Designing a nanobody against an acetoin cleaving system acetyltransferase

The target is the dihydrolipoyllysine-residue acetyltransferase component of the acetoin cleaving system from Pseudomonadota, possibly just one domain of it.

Target sequence: MSGITPIVMPKWGLSMSEGTVVAWLVDVGDEIEVGTPILDVETDKIANAVEAPDPGVLRRKVASDGELLPVKALLGVMGGSDVSDADIDATSRPT

Starting nanobody, numbered sequentially like the target: QVQLQESGGGLVQAGGSLRLSCTASGRTFSIARIGWFRQAPGKEREFVATVKWHVNRTDYADSVKGRFTISRDNAKNTVYLQMNSLKPEDTAVYYCAASEDVGRIEVGAFAYWGQGTQVTVSS

In silico complex, binder last:
């Protein structure tokens, strides 16, 4: 449970280039299992939830509600509760 | 578009127990928090208990802590309120409510409501 898992905007269709973050479904500090819906996203075609790819704790919300973001944009960071804030913040920094 | 339907209300003697159920339908993955509110005659609707829908984190009003337990069964899209050690003061219409805002528990944060189910506790 010590790894860091970045959460990125998925590509749900061949023509999808971006999505709108509707709402986070979990809070920072929540313990999350694989497959848990964590973030509601809408495109011009569909609405769907981003699901957790790994177990862990939500450590940062990077995307804000209402924000339009491209595919692969960083949305948030999950990791074990024992991972330092410095390591989490390094993953959260745009490059 | 979430629809909620309560069941399980009724008449019970003080000290008794009752279990309420609320079944959600529609776009249920968008629910972030679901719970129970109650309204006694002549009073404002008040918070009783909530649970985060996708992670099992609960909150209770002080007046019901230790007596009421909220639980969820996401496979059945159902939340339960187990009410033990009931008092006449618990008499109210109980409403199931759902919110897409995971961080707030006040009545104004809840956009979806059931029709209500009457709970009457006689002395």
């Amino acid at each position: 449970m010590s790894g860091i898992t970045p959460i990125v905007m998925p590509k749900w269709g061949l023509s999808m280039s971006e999505g709108t973050v509707v709402a986070w479904l979990v809070d920072v500090g929540d313990e999350i299992e694989v497959g848990t819906p964590i973030l509601d996203v809408e495109t011009d075609k569909i609405a769907n939830a981003v699901e957790a790819p790994d177990p862990g704790v939500l450590r940062r919300k990077v995307a804000s509600d209402g924000e339009l973001l491209p595919v692969k944009a960083l949305l948030g960071v999950m990791g074990g509760s024992d991972v330092s804030d410095a390591d989490i913040d390094a993953t959260s920094r745009p490059t | 578009q979430v629809q909620l339907q309560e069941s399980g209300g009724g008449l019970v003697q003080a000290g008794g127990s009752l279990r309420l159920s609320c079944t959600a339908s529609g776009r249920t993955f968008s629910i972030a928090r679901i719970g129970w509110f109650r309204q006694a005659p002549g009073k404002e609707r008040e918070f009783v208990a909530t649970v985060k829908w996708h992670v099992n984190r609960t909150d209770y009003a002080d007046s019901v802590k230790g007596r009421f337990t909220i639980s969820r069964d996401n496979a059945k899209n159902t939340v339960y309120l187990q009410m033990n050690s009931l008092k006449p003061e618990d008499t109210a219409v109980y409403y199931c409510a759902a919110s897409e805002d995971v961080g707030r528990i006040e009545v104004g944060a809840f956009a979806y409501w059931g029709q209500g189910t009457q709970v009457t506790v006689s002395s």

Nothing here is measured in a lab: the structures are computed, and each effect is judged from the predicted interface.

The first variant is F29S/R57F. In the starting binder, F29 in CDR1 rests against the target's N48 and A49, and R57 in CDR2 forms a salt bridge with the target's D30. The pair is a predicted loss, so the starting design remains the current lead. The variant has no reliable docked arrangement. It gives up both a nonpolar contact and a charge pair, and either could be responsible.

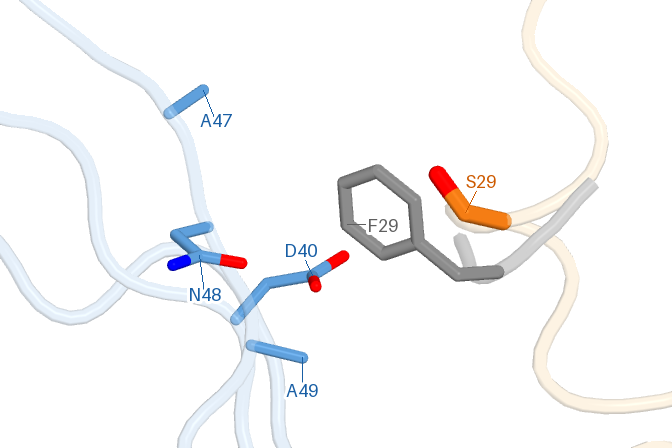
The binder's F29S change beside target D40, A47, N48 and A49, with the old side chain in gray, the new one in orange and target residues in blue. In every panel, a dashed line is a polar contact in that particular model; the description keeps to bonds found in a majority of the models.

V102N changes a CDR3 valine that lies against the target's L25, V26 and D27. Predicted affinity falls, and the valine stays. The binder can no longer be placed with confidence. Asparagine is close to valine in size, so the likely problem is polarity: its amide needs hydrogen-bond partners that the target's leucine and valine side chains cannot supply.

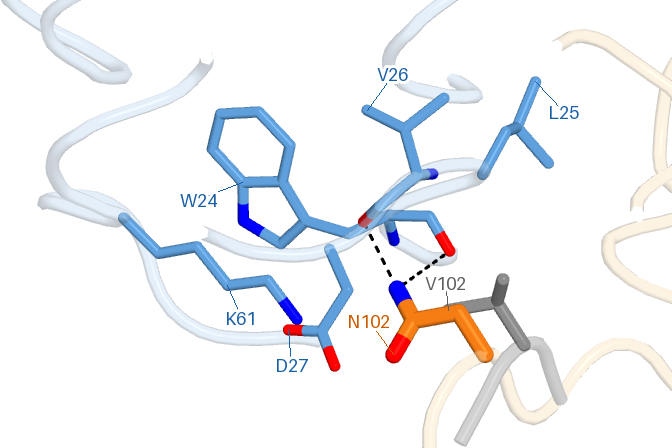
V102N on the binder, with target W24, L25, V26, D27 and K61.

F29G/V55F removes the binder's ring from beside target N48 and A49 and adds one in CDR2, where V55 touches target V26 and D30. This is expected to hurt and is dropped. No dependable complex emerges. Glycine may leave a gap at one site while phenylalanine crowds the other, but the two effects cannot be separated.

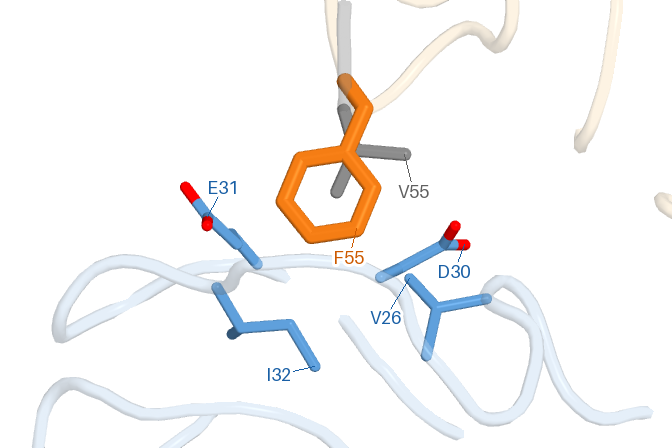
V55F near target V26, D30, E31 and I32, with the variant laid onto the earlier design's pose.

N56G alters a CDR2 asparagine that has no consistent contact with the target. It is predicted to be beneficial and becomes the current lead. The glycine makes no lasting contact either, so the interface does not explain the result. One possibility is that glycine's backbone freedom eases the turn between the binder's V55 and R57.

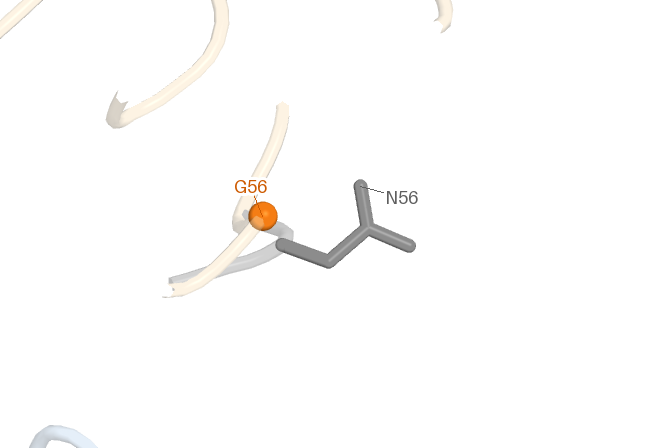
N56G on the binder, with no target residue near enough to be drawn.

F29W/A32V enlarges two CDR1 residues. In the current lead, F29 lies along target A47, N48 and A49, and A32 sits against target L25. The result is a large predicted loss, and neither change is kept. With no trustworthy pose to inspect, crowding is only a guess, and it could come from the broad indole, the branched valine or both.

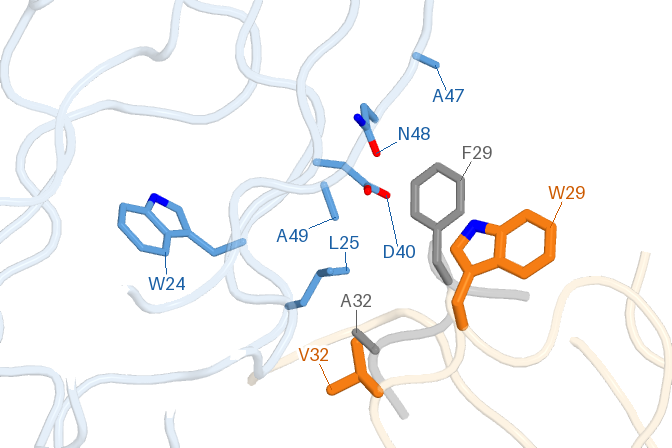
F29W/A32V with target W24, L25, D40, A47, N48 and A49.

I31V/A32I trims the binder's I31, which only grazes target L25, and enlarges A32, which presses on that same leucine. This variant is expected to be a much weaker binder and is set aside. Its position on the target is uncertain. It shares a bigger residue 32 with the previous variant, which is suggestive, although both carry a second change.

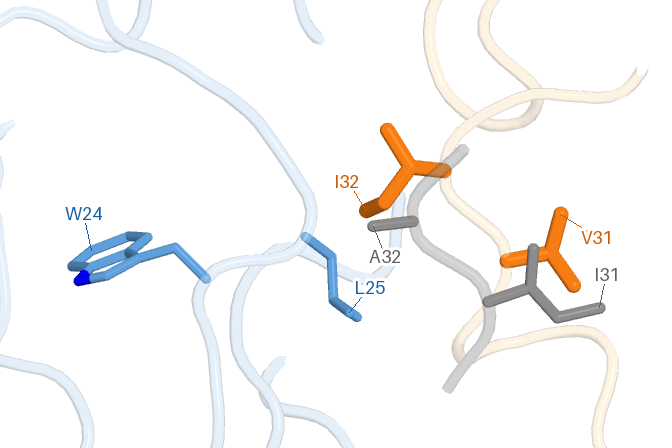
I31V/A32I next to target W24 and L25.

A32L changes only the binder's alanine facing target L25. Predicted affinity falls sharply, so the alanine stays. Again there is no convincing bound arrangement, and this time position 32 alone accounts for it. The space probably holds little more than a methyl group, which would also fit the valine and isoleucine variants. A hydrophobic neighbor does not guarantee room for a larger hydrophobic side chain.

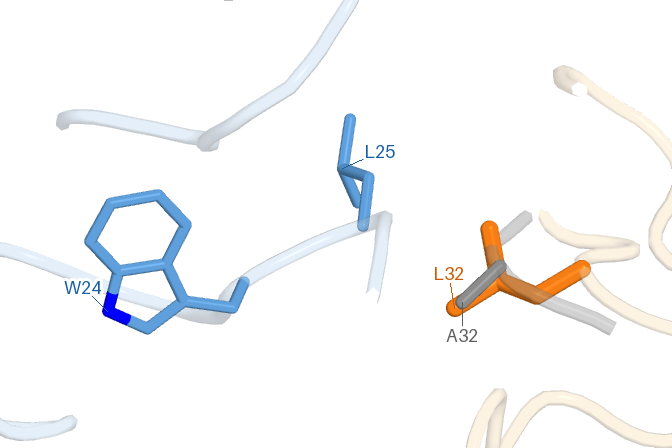
A32L next to target W24 and L25.

S30F puts an aromatic ring in place of a CDR1 serine that brushes target L25 and D40. It is predicted to be strongly deleterious and is discarded. The prediction does not settle on a complex. The ring may be too bulky here, and it would be a poor neighbor for the target's aspartate.

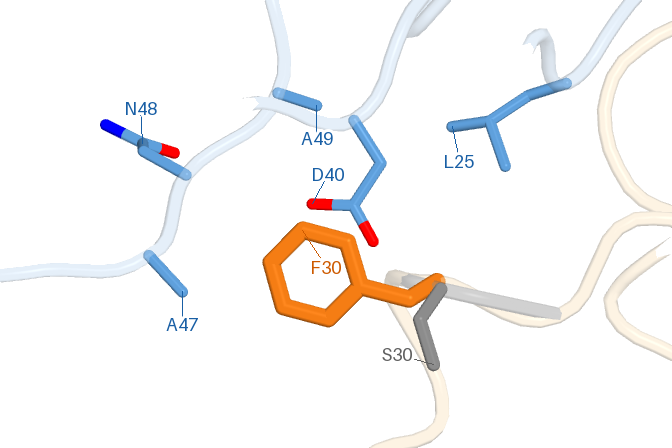
S30F among target L25, D40, A47, N48 and A49.

K52R swaps one positive residue for another in CDR2. The binder's lysine forms salt bridges with target D27 and D30 and also lies against D30. The swap is expected to hurt badly, and lysine is retained. The arginine variant cannot be docked reliably. Since the charge is unchanged, shape is the likely issue: a wide, flat guanidinium group may not fit where lysine's compact tip does.

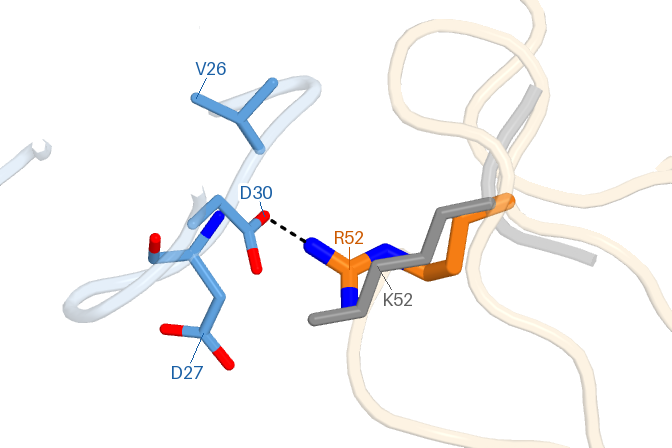
K52R facing target V26, D27 and D30.

E100R reverses the charge of a CDR3 glutamate that makes only glancing contact with target A23 and W24. Predicted affinity rises, and this becomes the current lead. The arginine forms a salt bridge with target D40. The change also removes a negative charge facing an acidic surface, and that relief could explain the gain even without the new bridge.

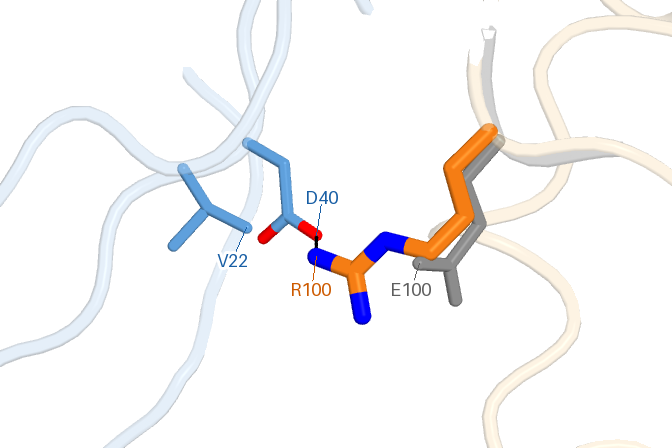
E100R with target V22 and D40.

R100K puts lysine in place of the binder arginine that pairs with target D40. It is predicted to be neutral, so the current lead keeps R100. The lysine skims target A23 and W24 and makes no salt bridge, which suggests that the bridge itself contributes little.

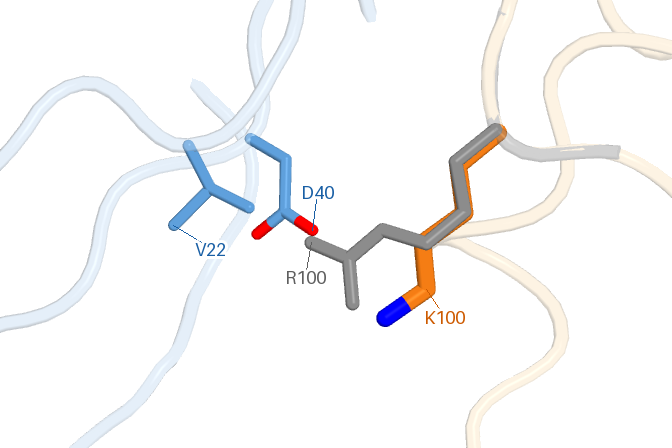
R100K with target V22 and D40.

V102N now comes up on a lead carrying N56G/E100R, where the binder's valine still sits against target L25, V26 and D27. Here it is a large predicted loss, and it is not carried forward. As before, no credible pose is found. Two backgrounds now point to a need for a nonpolar side chain on this patch.

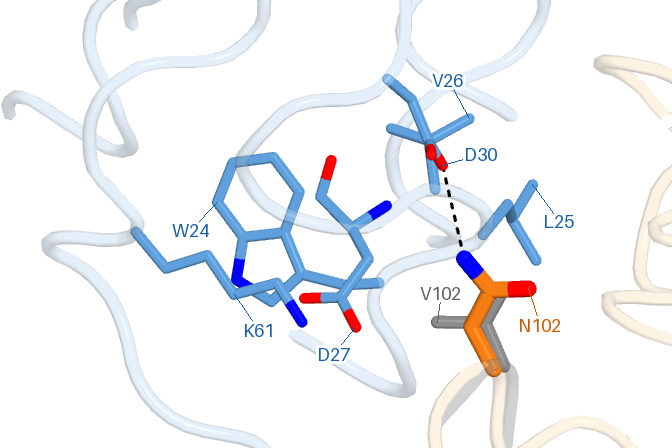
V102N with target W24, L25, V26, D27, D30 and K61.

V55H replaces a CDR2 valine that, in the current lead, lightly touches target V26, D30, E31 and T36. A much weaker binder is expected, and the valine stays. The complex becomes too uncertain to read contacts from. A rigid ring may simply not fit, which would agree with the earlier variant containing V55F. Light contact need not mean spare room.

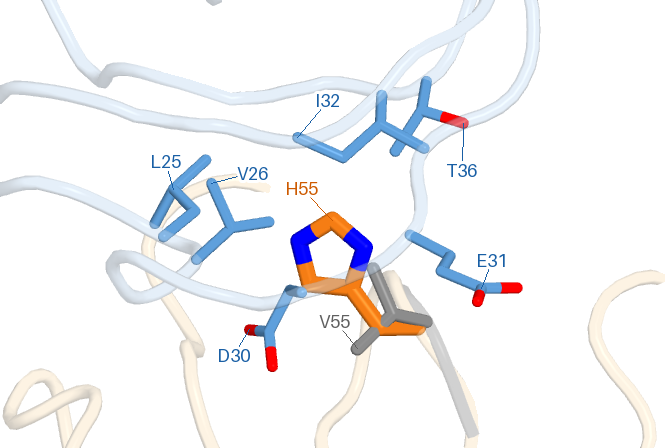
V55H near target L25, V26, D30, E31, I32 and T36, with the variant laid onto the earlier design's pose.

R100G removes the binder side chain that reaches target D40. Predicted affinity is essentially unchanged, and R100 is kept. Glycine has only marginal contact with target A23 and W24. Since arginine, lysine and glycine fare about equally, the gain from E100R most likely comes from getting rid of the glutamate.

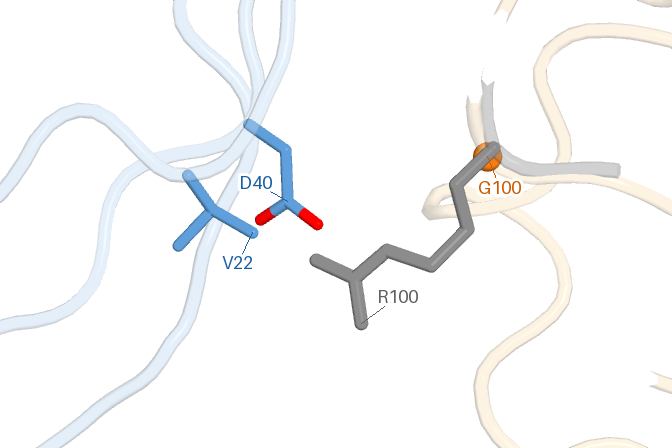
R100G with target V22 and D40.

F29I exchanges the binder's ring along target A47, N48 and A49 for a branched aliphatic chain. This is a predicted gain and becomes the current lead. The isoleucine nestles against target P37 and A49. Nearby, the binder's R27 picks up contact with target A47 and loses a salt bridge to target E42. A medium-sized hydrophobic residue seems to suit the proline and alanine surface, perhaps leaving R27 space to settle.

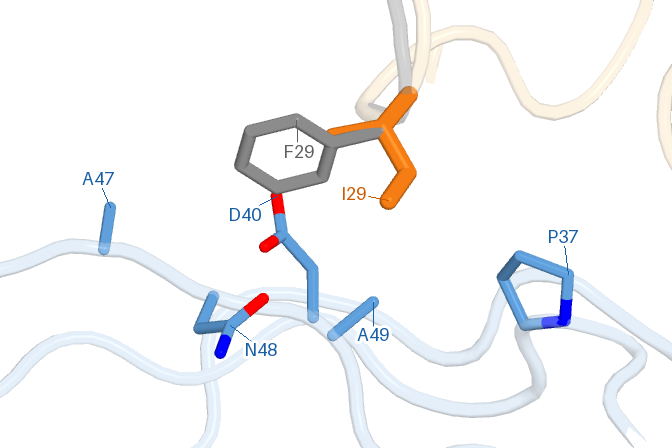
F29I among target P37, D40, A47, N48 and A49.

G103Y adds a large side chain in CDR3, where the binder's glycine only just reaches target D27. It is predicted to be deleterious, so glycine remains. The tyrosine lies against target D27 and K61 and hydrogen-bonds to K61, while the binder's K52 loses its salt bridge to D27. The added contacts evidently do not compensate. The ring may disturb the area around D27, or the loop may need glycine's flexibility.

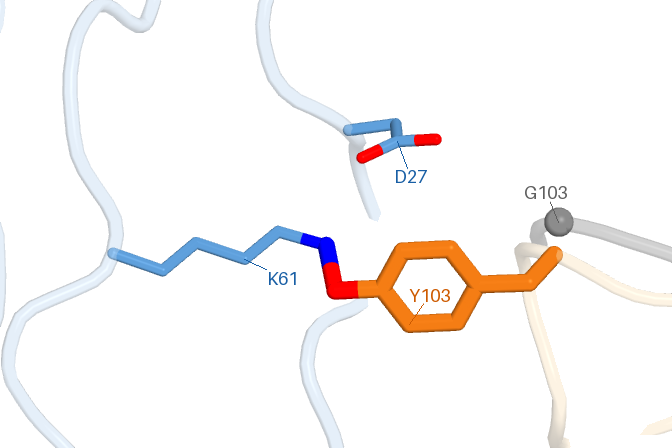
G103Y beside target D27 and K61.

R27Y replaces the CDR1 arginine that forms a salt bridge with target D40 and rests on target A47. Predicted affinity drops, and the arginine is retained. Tyrosine hydrogen-bonds to D40 and touches both D40 and A47, and the binder's R57 gains a hydrogen bond to the backbone of target G29. A neutral hydroxyl is probably an incomplete substitute for a positive charge beside this aspartate.

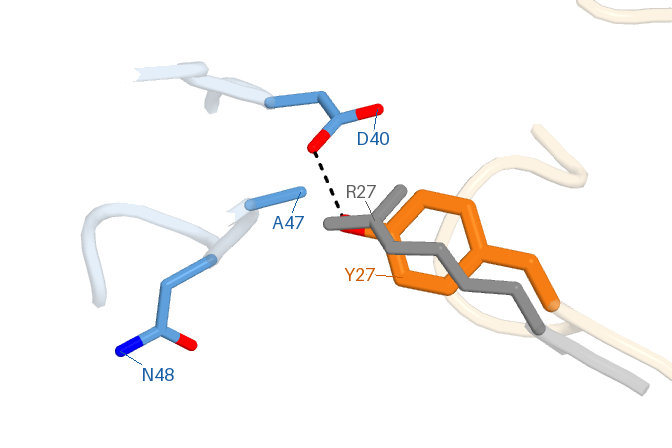
R27Y beside target D40, A47 and N48.

I31M/V102I makes two conservative changes. The binder's I31 has slight contact with target L25, and V102 covers target L25, V26 and D27. The pair is expected to help and becomes the current lead. M31 still only grazes L25, and I102 touches the same target residues as the valine. Isoleucine's extra carbon may fill that patch better, but neither change is tested alone, so neither can take the credit. The binder's K52 also loses its bridge to target D27, which suggests that this loss alone does not explain the G103Y result.

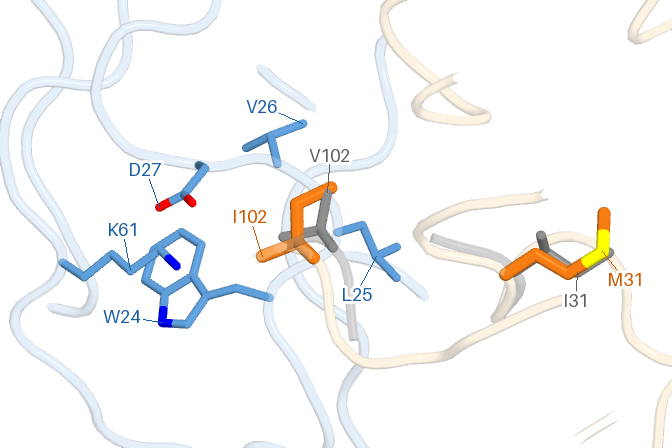
I31M/V102I with target W24, L25, V26, D27 and K61.

That variant is the best overall. It carries F29I/I31M/N56G/E100R/V102I, has a confidently modelled interface, and is expected to be a much stronger binder than the starting design.

Final sequence: QVQLQESGGGLVQAGGSLRLSCTASGRTISMARIGWFRQAPGKEREFVATVKWHVGRTDYADSVKGRFTISRDNAKNTVYLQMNSLKPEDTAVYYCAASRDIGRIEVGAFAYWGQGTQVTVSS

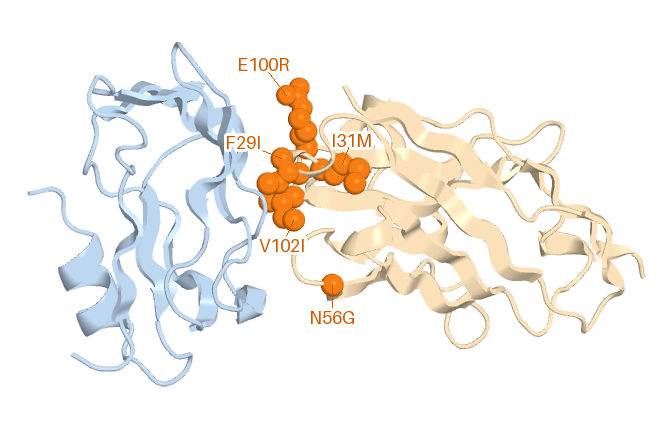
The whole final complex, with the target in pale blue, the binder in pale orange and the side chains that differ from the start as orange spheres.

For this target, the predictions favor closely fitted nonpolar contacts flanked by positive charges. The binder's I102 covers target L25, V26 and D27, and its I29 meets target P37 and A49; both sites appear to suit a medium-sized aliphatic side chain. In CDR2, V55 sits against target V26 and D30, while H54, which is never varied, lies on target L25 and P37.

The target's aspartates anchor the charged contacts. D40 pairs with the binder's R27, and D30 with its K52 and R57. The predictions prefer arginine to tyrosine at binder position 27 and lysine to arginine at 52, while R57 is never changed on its own. Position 100 seems mainly to need to be free of glutamate, and glycine is favored at 56 despite having no steady target contact.

The changes to avoid, by these predictions, are extra bulk at binder position 32, rings at 30, 55 and 103, and a polar amide at 102. Small side chains at the edge of this interface often seem to have little room to grow, and added contacts do not by themselves bring a predicted gain.